# Mutations at the interface of a minibinder with FAM72A

The target is the protein FAM72A from jawed vertebrates (Gnathostomata). Its site comprises strand residues D54, F55, D71, A73 and C74, together with loop residues F20, N51, T52, I56, G57 and L75 to I80. All structures and binding outcomes here are computer predictions, not measurements.

Target sequence: MSTNNCTFKDRCVSILCCKFCKQVLSSRGMKAVLLADTDIDLYSTDIPPTNTVDFIGRCYFTGIHKCKLKDIACLKCGNIVGYHVIVPCSSCLLSCNNGHFWMFHSQAVYGINRLDSTGVNFLLWGNLPETEECTDEEMLEISAEEYIR

Starting binder, 75 residues: PSRLRRYVVYFRVNQERGSPLRVNRALTDRFGRGRYQPGEGNRKSFLTDEDELEEVLELLRSLPVEVEEIRVEPQ

Backbone model:
């Protein structure tokens, strides 16, 4: 799992939905496991899902890896659905991972595998176009009031 | 060890005039993570204790457009 140069190209792409209100949260989900405990299922995505979730609460650190995290909640129902990795720790950066920093709890979110353009095969991550660079200003514009005040 | 009496505060979010996220954010910003209980629909609950209960109720009552039907039950 944590080997360098791993590929995730064969993983299915999922639509991620809130379990509590069924709101679609992302169309680019990947089923994942927590690096600290591979028995813990998560979903992850690469593109910030800022149209469907927002941050809630203050930043906090994981106890083992000291990653800086912030919870995200569904905009429709207000339930916490996951977290964003604000600052990954060095050990997480050095390990082989899928490079996604938006995480969803499997207790709060479910996935539906997407089909490709033929309608009969699952869409795979290797078949997606390359993601455009995320603008860091938009990602770093977590409410200025939460950090400046 | 201190054994504070614990309470659950139940309330309803008026989804036509309010946002459950705004209510959850107000509670979480004031009292910290892990108190707002996940759930379906517009019925929500908040875990608290005897030391902070009155402050929780004051916050909820300060949102009269968003929050209705506040009820307190011992846990």
């Amino acid at each position: 799992m944590s080997t360098n140069n791993c590929t995730f190209k064969d993983r299915c792409v999922s639509i991620l939905c809130c379990k509590f209100c069924k709101q679609v949260l992302s169309s680019r989900g990947m089923k994942a496991v927590l690096l600290a405990d591979t028995d813990i299922d998560l979903y992850s995505t690469d593109i910030p899902p800022t149209n469907t979730v927002d941050f809630i609460g203050r930043c906090y650190f994981t106890g083992i890896h000291k990653c800086k995290l912030k919870d995200i909640a569904c905009l429709k129902c207000g339930n916490i659905v996951g977290y964003h990795v604000i600052v990954p720790c060095s050990s997480c950066l050095l390990s082989c991972n899928n490079g996604h920093f938006w995480m969803f709890h499997s207790q709060a979110v479910y996935g539906i595998n997407r089909l490709d353009s033929t309608g009969v095969n699952f869409l795979l991550w290797g078949n997606l176009p390359e993601t455009e660079e995320c603008t860091d200003e938009e990602m770093l514009e977590i409410s200025a009031e939460e950090y400046i005040r | 060890p201190s054994r504070l009496r614990r309470y659950v505060v139940y309330f309803r979010v008026n989804q036509e005039r309010g946002s459950p996220l705004r209510v959850n954010r107000a509670l979480t910003d004031r009292f910290g993570r892990g108190r707002y209980q996940p759930g379906e629909g517009n019925r929500k609950s908040f875990l608290t204790d005897e030391d902070e209960l009155e402050e929780v109720l004051e916050l909820l009552r300060s949102l009269p457009v968003e929050v209705e039907e506040i009820r307190v039950e011992p846990q």

The binder meets the site through helix 1 (P20, L21, N24, R25, T28), loop residue R33, P38 in strand 2 and K44 in strand 3. Each design is made from, and compared with, the best so far, called the working design. All mutations are in the binder.

## Design 1: R25→M, R33→Y, E40→W

R25 forms a salt bridge with target D54, hydrogen-bonds to the F55 backbone and rests on I56. R33 pairs with target D71 and touches Y60, while E40 in strand 2 has no steady partner. Predicted binding is sharply reduced, and no reliable complex emerges. Losing both salt bridges is a plausible cause.

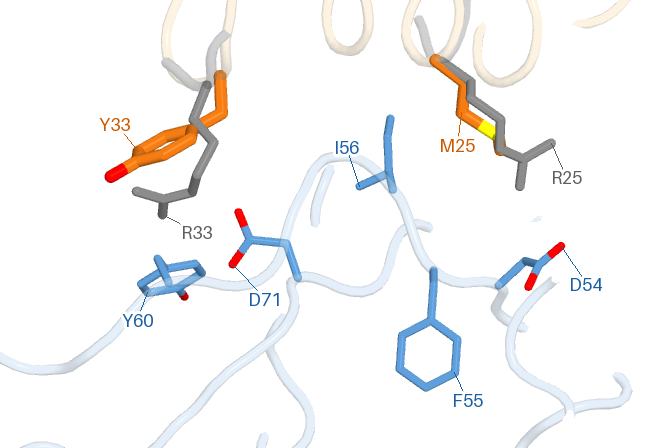
R33→Y and R25→M overlaid on the earlier pose near target D54, I56, Y60 and D71, with old side chains gray, new ones orange and target residues blue. Each close-up shows one of several predicted models, with close polar atoms joined by dashes; some don't hold up in repeat predictions, and the text doesn't count them.

## Design 2: R25→F, G39→L, E40→V

An aromatic ring replaces the arginine that pairs with target D54. In strand 2, G39 grazes target F20 and N79, and E40 is free. The design ranks far lower, with an uncertain pose. Phenylalanine cannot reproduce arginine's polar bonds, and leucine may crowd the space beside glycine.

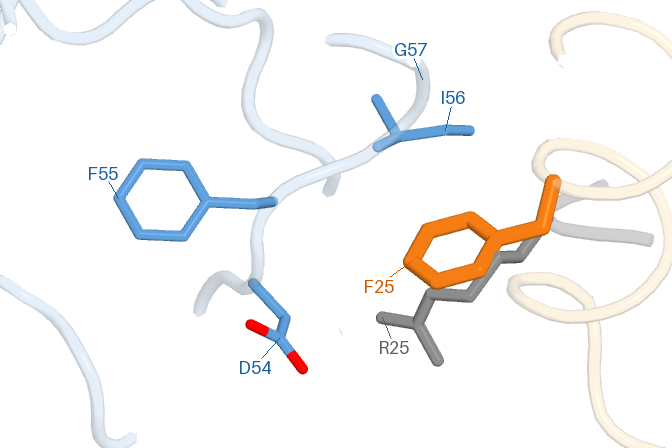
R25→F beside target D54, F55, I56 and G57.

## Design 3: P20→I, R33→F

P20 lies against target C77, and R33 engages target Y60 and D71. These mutations are expected to reduce affinity greatly. The binder cannot be placed reliably, so extra bulk at position 20 and lost charge at 33 both remain possible causes.

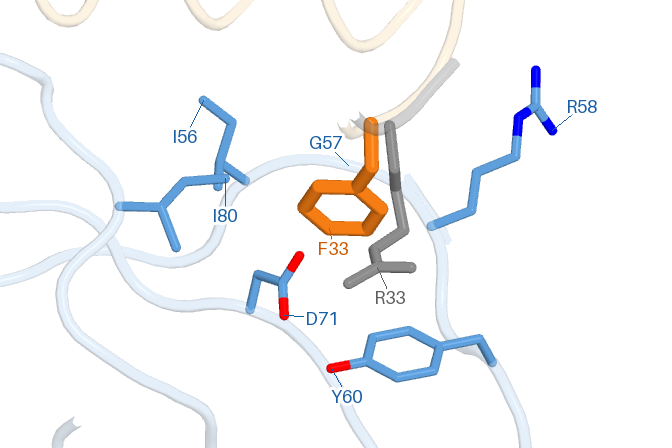
R33→F overlaid on the earlier pose near target Y60, D71 and I80.

## Design 4: P20→E, Q37→L, G39→I

P20 contacts target C77, while Q37 and G39 only brush target N79 and, for G39, F20. Predicted binding falls steeply, leaving no well-defined interface. A carboxylate may suit the C77 surface poorly, although the strand 2 mutations could also contribute.

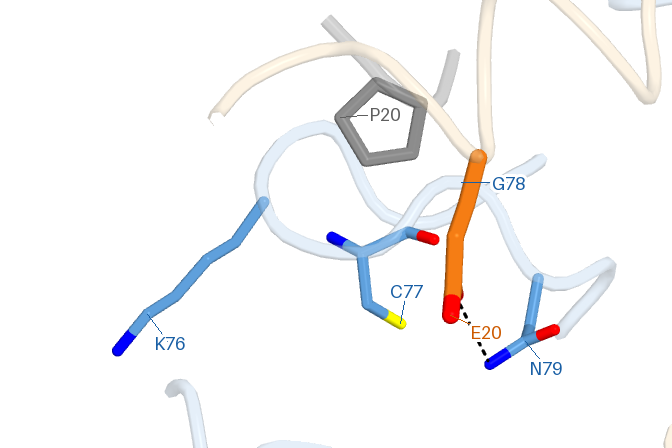
P20→E beside target K76, C77, G78 and N79.

## Design 5: N24→E, D29→N, E40→D

N24 touches target I56 and hydrogen-bonds to the G78 backbone. D29 in helix 1 skims target G57, and E40 has no lasting contact. The variant ranks far lower and lacks a dependable pose. Unlike asparagine, glutamate has no side-chain donor, which may cost the backbone bond.

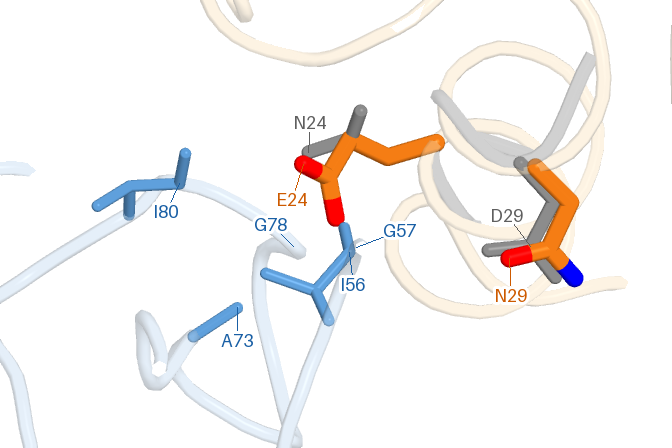
N24→E and D29→N overlaid on the earlier pose near target I56, G57 and G78.

## Design 6: N24→Y, Q37→I, E40→D

N24 spans target I56 and G78, whereas Q37 just reaches target N79 and E40 is unengaged. Predicted binding is greatly reduced, and the new contacts are unresolved. Tyrosine may be too large for the space asparagine occupies.

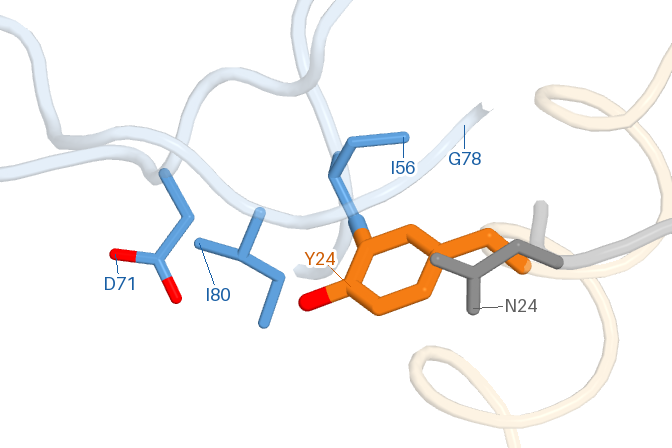
N24→Y among target I56, D71, G78 and I80.

## Design 7: N24→E, R25→Q

These helix neighbors bond to the target backbone at G78 and F55, respectively, and R25 also pairs with target D54. A large loss of affinity is expected, with no trustworthy pose. Adding an acid and removing a base near the acidic D54 may compound the loss of hydrogen bonds.

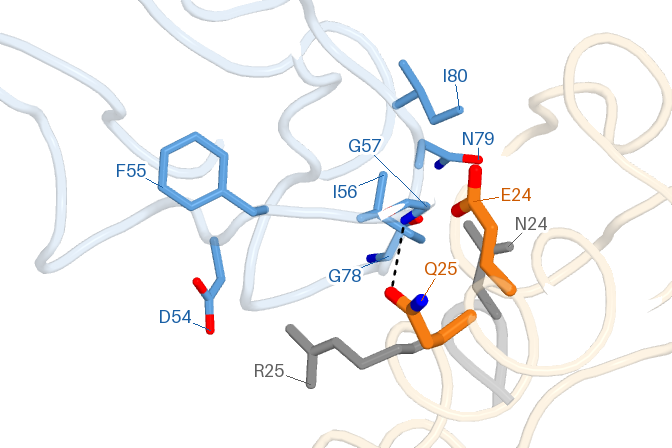
N24→E and R25→Q near target D54, F55, I56 and G78.

## Design 8: N24→I, R25→L, T28→M

All three original residues touch target I56, and N24 and R25 add polar bonds around it. This hydrophobic set ranks far lower and yields no settled complex. Nonpolar bulk apparently cannot replace those bonds. The starting binder remains the working design.

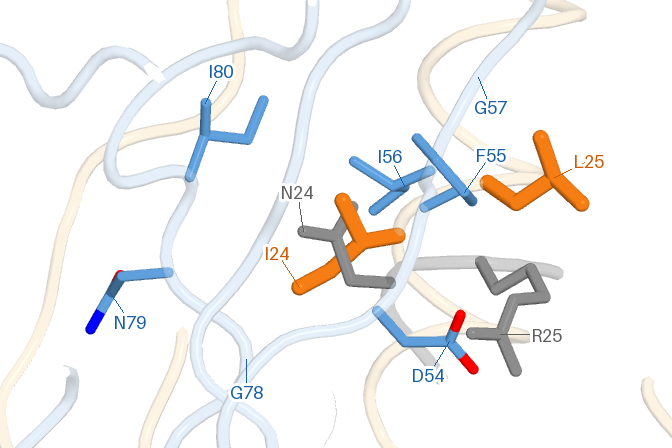
N24→I and R25→L near target D54, F55, I56 and G78.

## Design 9: P20→A, T48→S

P20 sits against target C77, and T48 in strand 3 has no steady target contact. Predicted binding is improved, and both mutations are carried forward. A20 keeps the C77 contact, S48 stays unengaged, and binder L21 gains contact with target I56. Small, helix-favoring alanine may let the helix settle better, though its effect is not separated from that of S48.

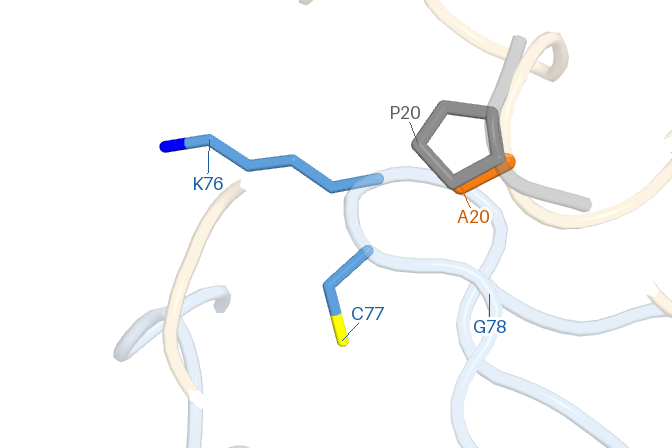
P20→A beside target K76, C77 and G78.

## Design 10: A20→L, R33→S, K44→Q

A20 touches target C77, K44 hydrogen-bonds to that residue's backbone, and R33 meets target Y60 and D71. The combination is expected to reduce affinity severely, and its placement is uncertain. It may disturb both contacts with C77 while also giving up the D71 salt bridge.

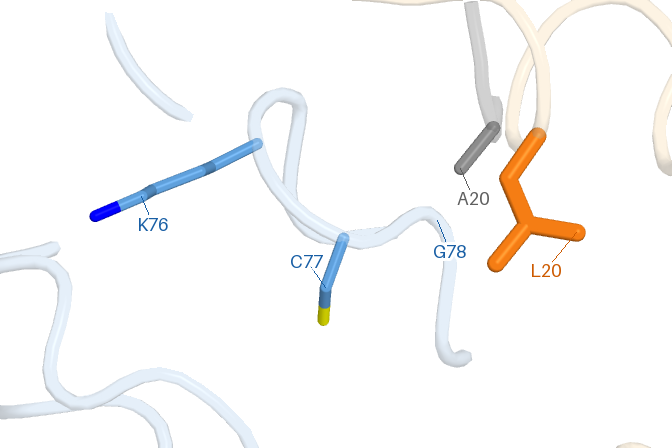
A20→L beside target K76, C77 and G78.

## Design 11: L21→M, Y36→N, P38→G

L21 nestles among target D54, I56, A73 and L75. In strand 2, Y36 lightly touches target C77 to N79, and P38 leans on target F20. The design ranks lower. M21 keeps A73 and L75 but trades D54 and I56 for G78, N36 has no stable contact, and G38 only grazes F20 and N79. Looser packing of helix and strand is a likely explanation.

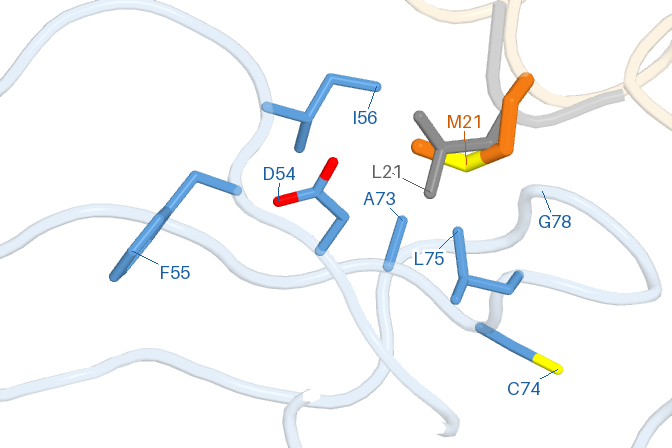
L21→M among target D54, I56, A73, L75 and G78.

## Design 12: P1→L, E69→D

Neither loop residue makes steady contact with the target. Predicted binding is essentially unchanged, and the mutations are not kept. The replacements are equally unengaged, which probably explains the neutral result.

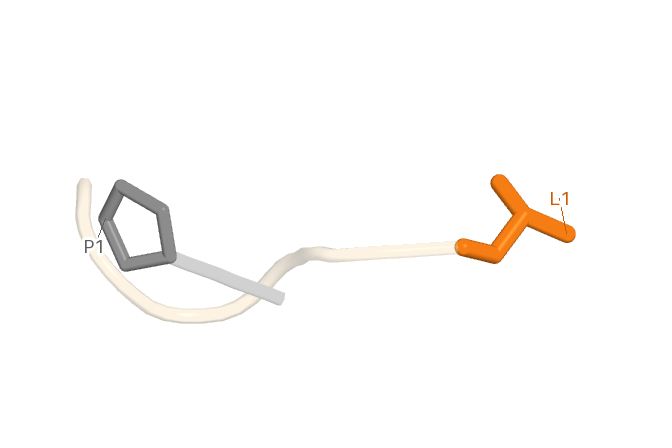
P1→L with the old binder overlaid on the new pose and no target residue near enough to draw.

## Design 13: L21→F, T28→V, P38→T

L21 contacts target D54, I56, A73 and L75, T28 touches target I56, and P38 rests on target F20. The mutations are expected to enhance affinity greatly, and all three enter the working design.

F21 covers target D54, F55, A73 and L75, V28 stays on I56, and T38 hydrogen-bonds to target N79. Binder Y36 now bonds to the target C77 backbone and lies against G78, and binder R33 reaches target I80. Binder R25 loses its bonds to D54 and F55. Valine resembles threonine with a methyl in place of the hydroxyl, which may better suit nonpolar I56, but this design alone cannot apportion the gain.

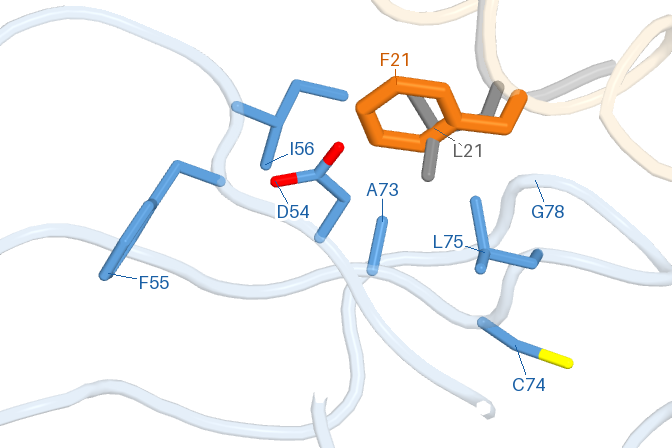
L21→F among target D54, F55, A73 and L75.

## Design 14: F21→L, T38→P

These reversions remove the ring lying on target D54, F55, A73 and L75 and the hydrogen bond to target N79. The variant ranks about the same, so the working design keeps F21 and T38.

L21 contacts target D54, A73 and L75, and P38 returns to target F20. Binder R25 recovers its polar bonds and D29 bonds to the target G57 backbone, while binder Y36 loses its hold on C77 and G78, and N24 its contact with I56. The two networks appear roughly equivalent. Because this variant differs from design 9 only by T28→V, valine probably supplies most of the gain in design 13.

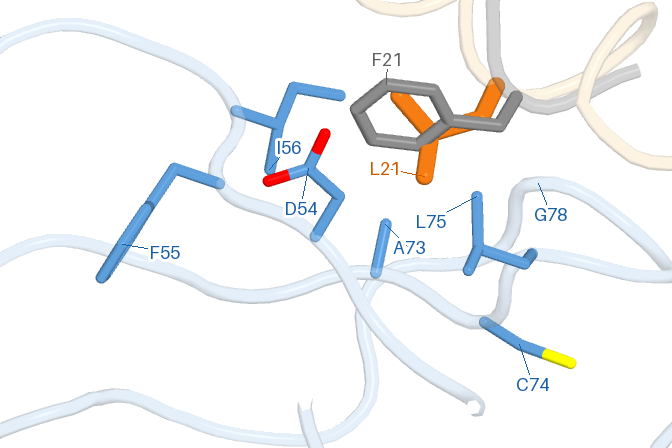
F21→L among target D54, F55, A73 and L75.

## Design 15: Y36→F, E73→K

Y36 hydrogen-bonds to the target C77 backbone and lies across G78 and N79. Binder E73 in strand 4 has no steady partner. Predicted binding is reduced. F36 retains only a glancing contact with N79, and K73 remains unengaged. The tyrosine hydroxyl probably holds the ring against the loop, although an effect of the charge reversal is not excluded.

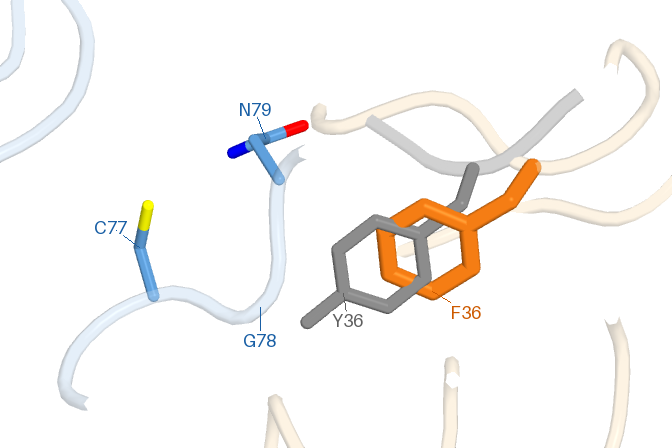
Y36→F beside target C77, G78 and N79.

## Design 16: R25→M, Y36→P

In the working design, R25 touches only target I56, while Y36 engages target C77 to N79. This pair ranks lower. M25 keeps the I56 contact, P36 meets target I80, and binder G39 and K44 gain hydrogen bonds to target N79. However, binder R17 and G18 lose their bonds to the target backbone at N51 and L75, and F21 parts from target F55. Removing tyrosine is a plausible cause, as in design 15, but M25 may contribute.

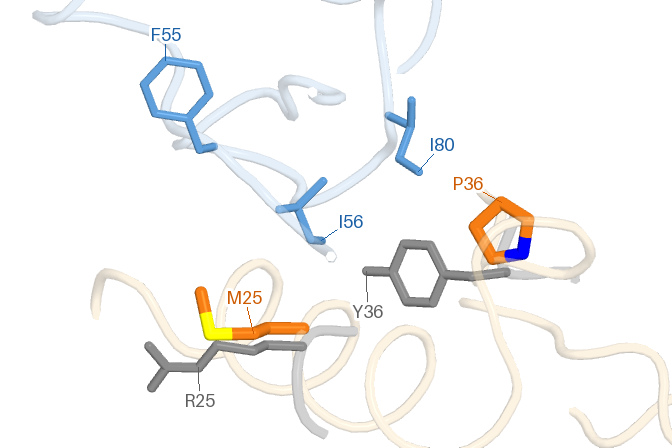
Y36→P and R25→M near target F55, I56 and I80, with the old binder overlaid on the new pose.

## Final design: P20→A, L21→F, T28→V, P38→T, T48→S

Design 13 is the best overall. It ranks far higher than the starting binder, and its interface is predicted with confidence.

Final sequence: PSRLRRYVVYFRVNQERGSAFRVNRALVDRFGRGRYQTGEGNRKSFLSDEDELEEVLELLRSLPVEVEEIRVEPQ

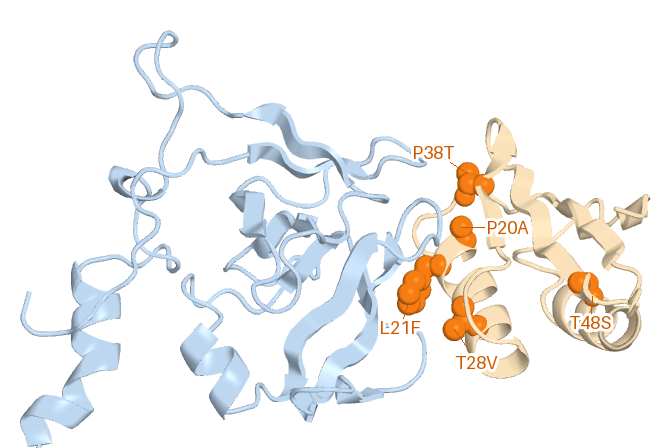
The whole final complex, with the target pale blue, the binder pale orange and side chains that differ from the start as orange spheres.

## What FAM72A wants from a binder

The predictions favor a helix with closely fitted nonpolar side chains. The best-supported choice is valine at binder position 28, against target I56. A small residue such as alanine suits position 20 beside target C77, and phenylalanine or leucine at 21 covers target A73 and L75. F21 with T38 and L21 with P38 rank alike.

Around this packing, the predictions favor polar groups that bond to the target's loop backbone: asparagine at 24 for G78, and tyrosine at 36 and lysine at 44 for C77, supported by binder R17 and G18 at target N51 and L75. Arginine at 33 complements target D71. Arginine at 25 is also worth keeping, since every design replacing it ranks lower, although its salt bridge appears dispensable.

The predictions disfavor bulky or acidic residues at 20, large residues at 39, and replacement of N24, R33 or Y36. These cautions all come from combined mutations, so each is tentative for any single position.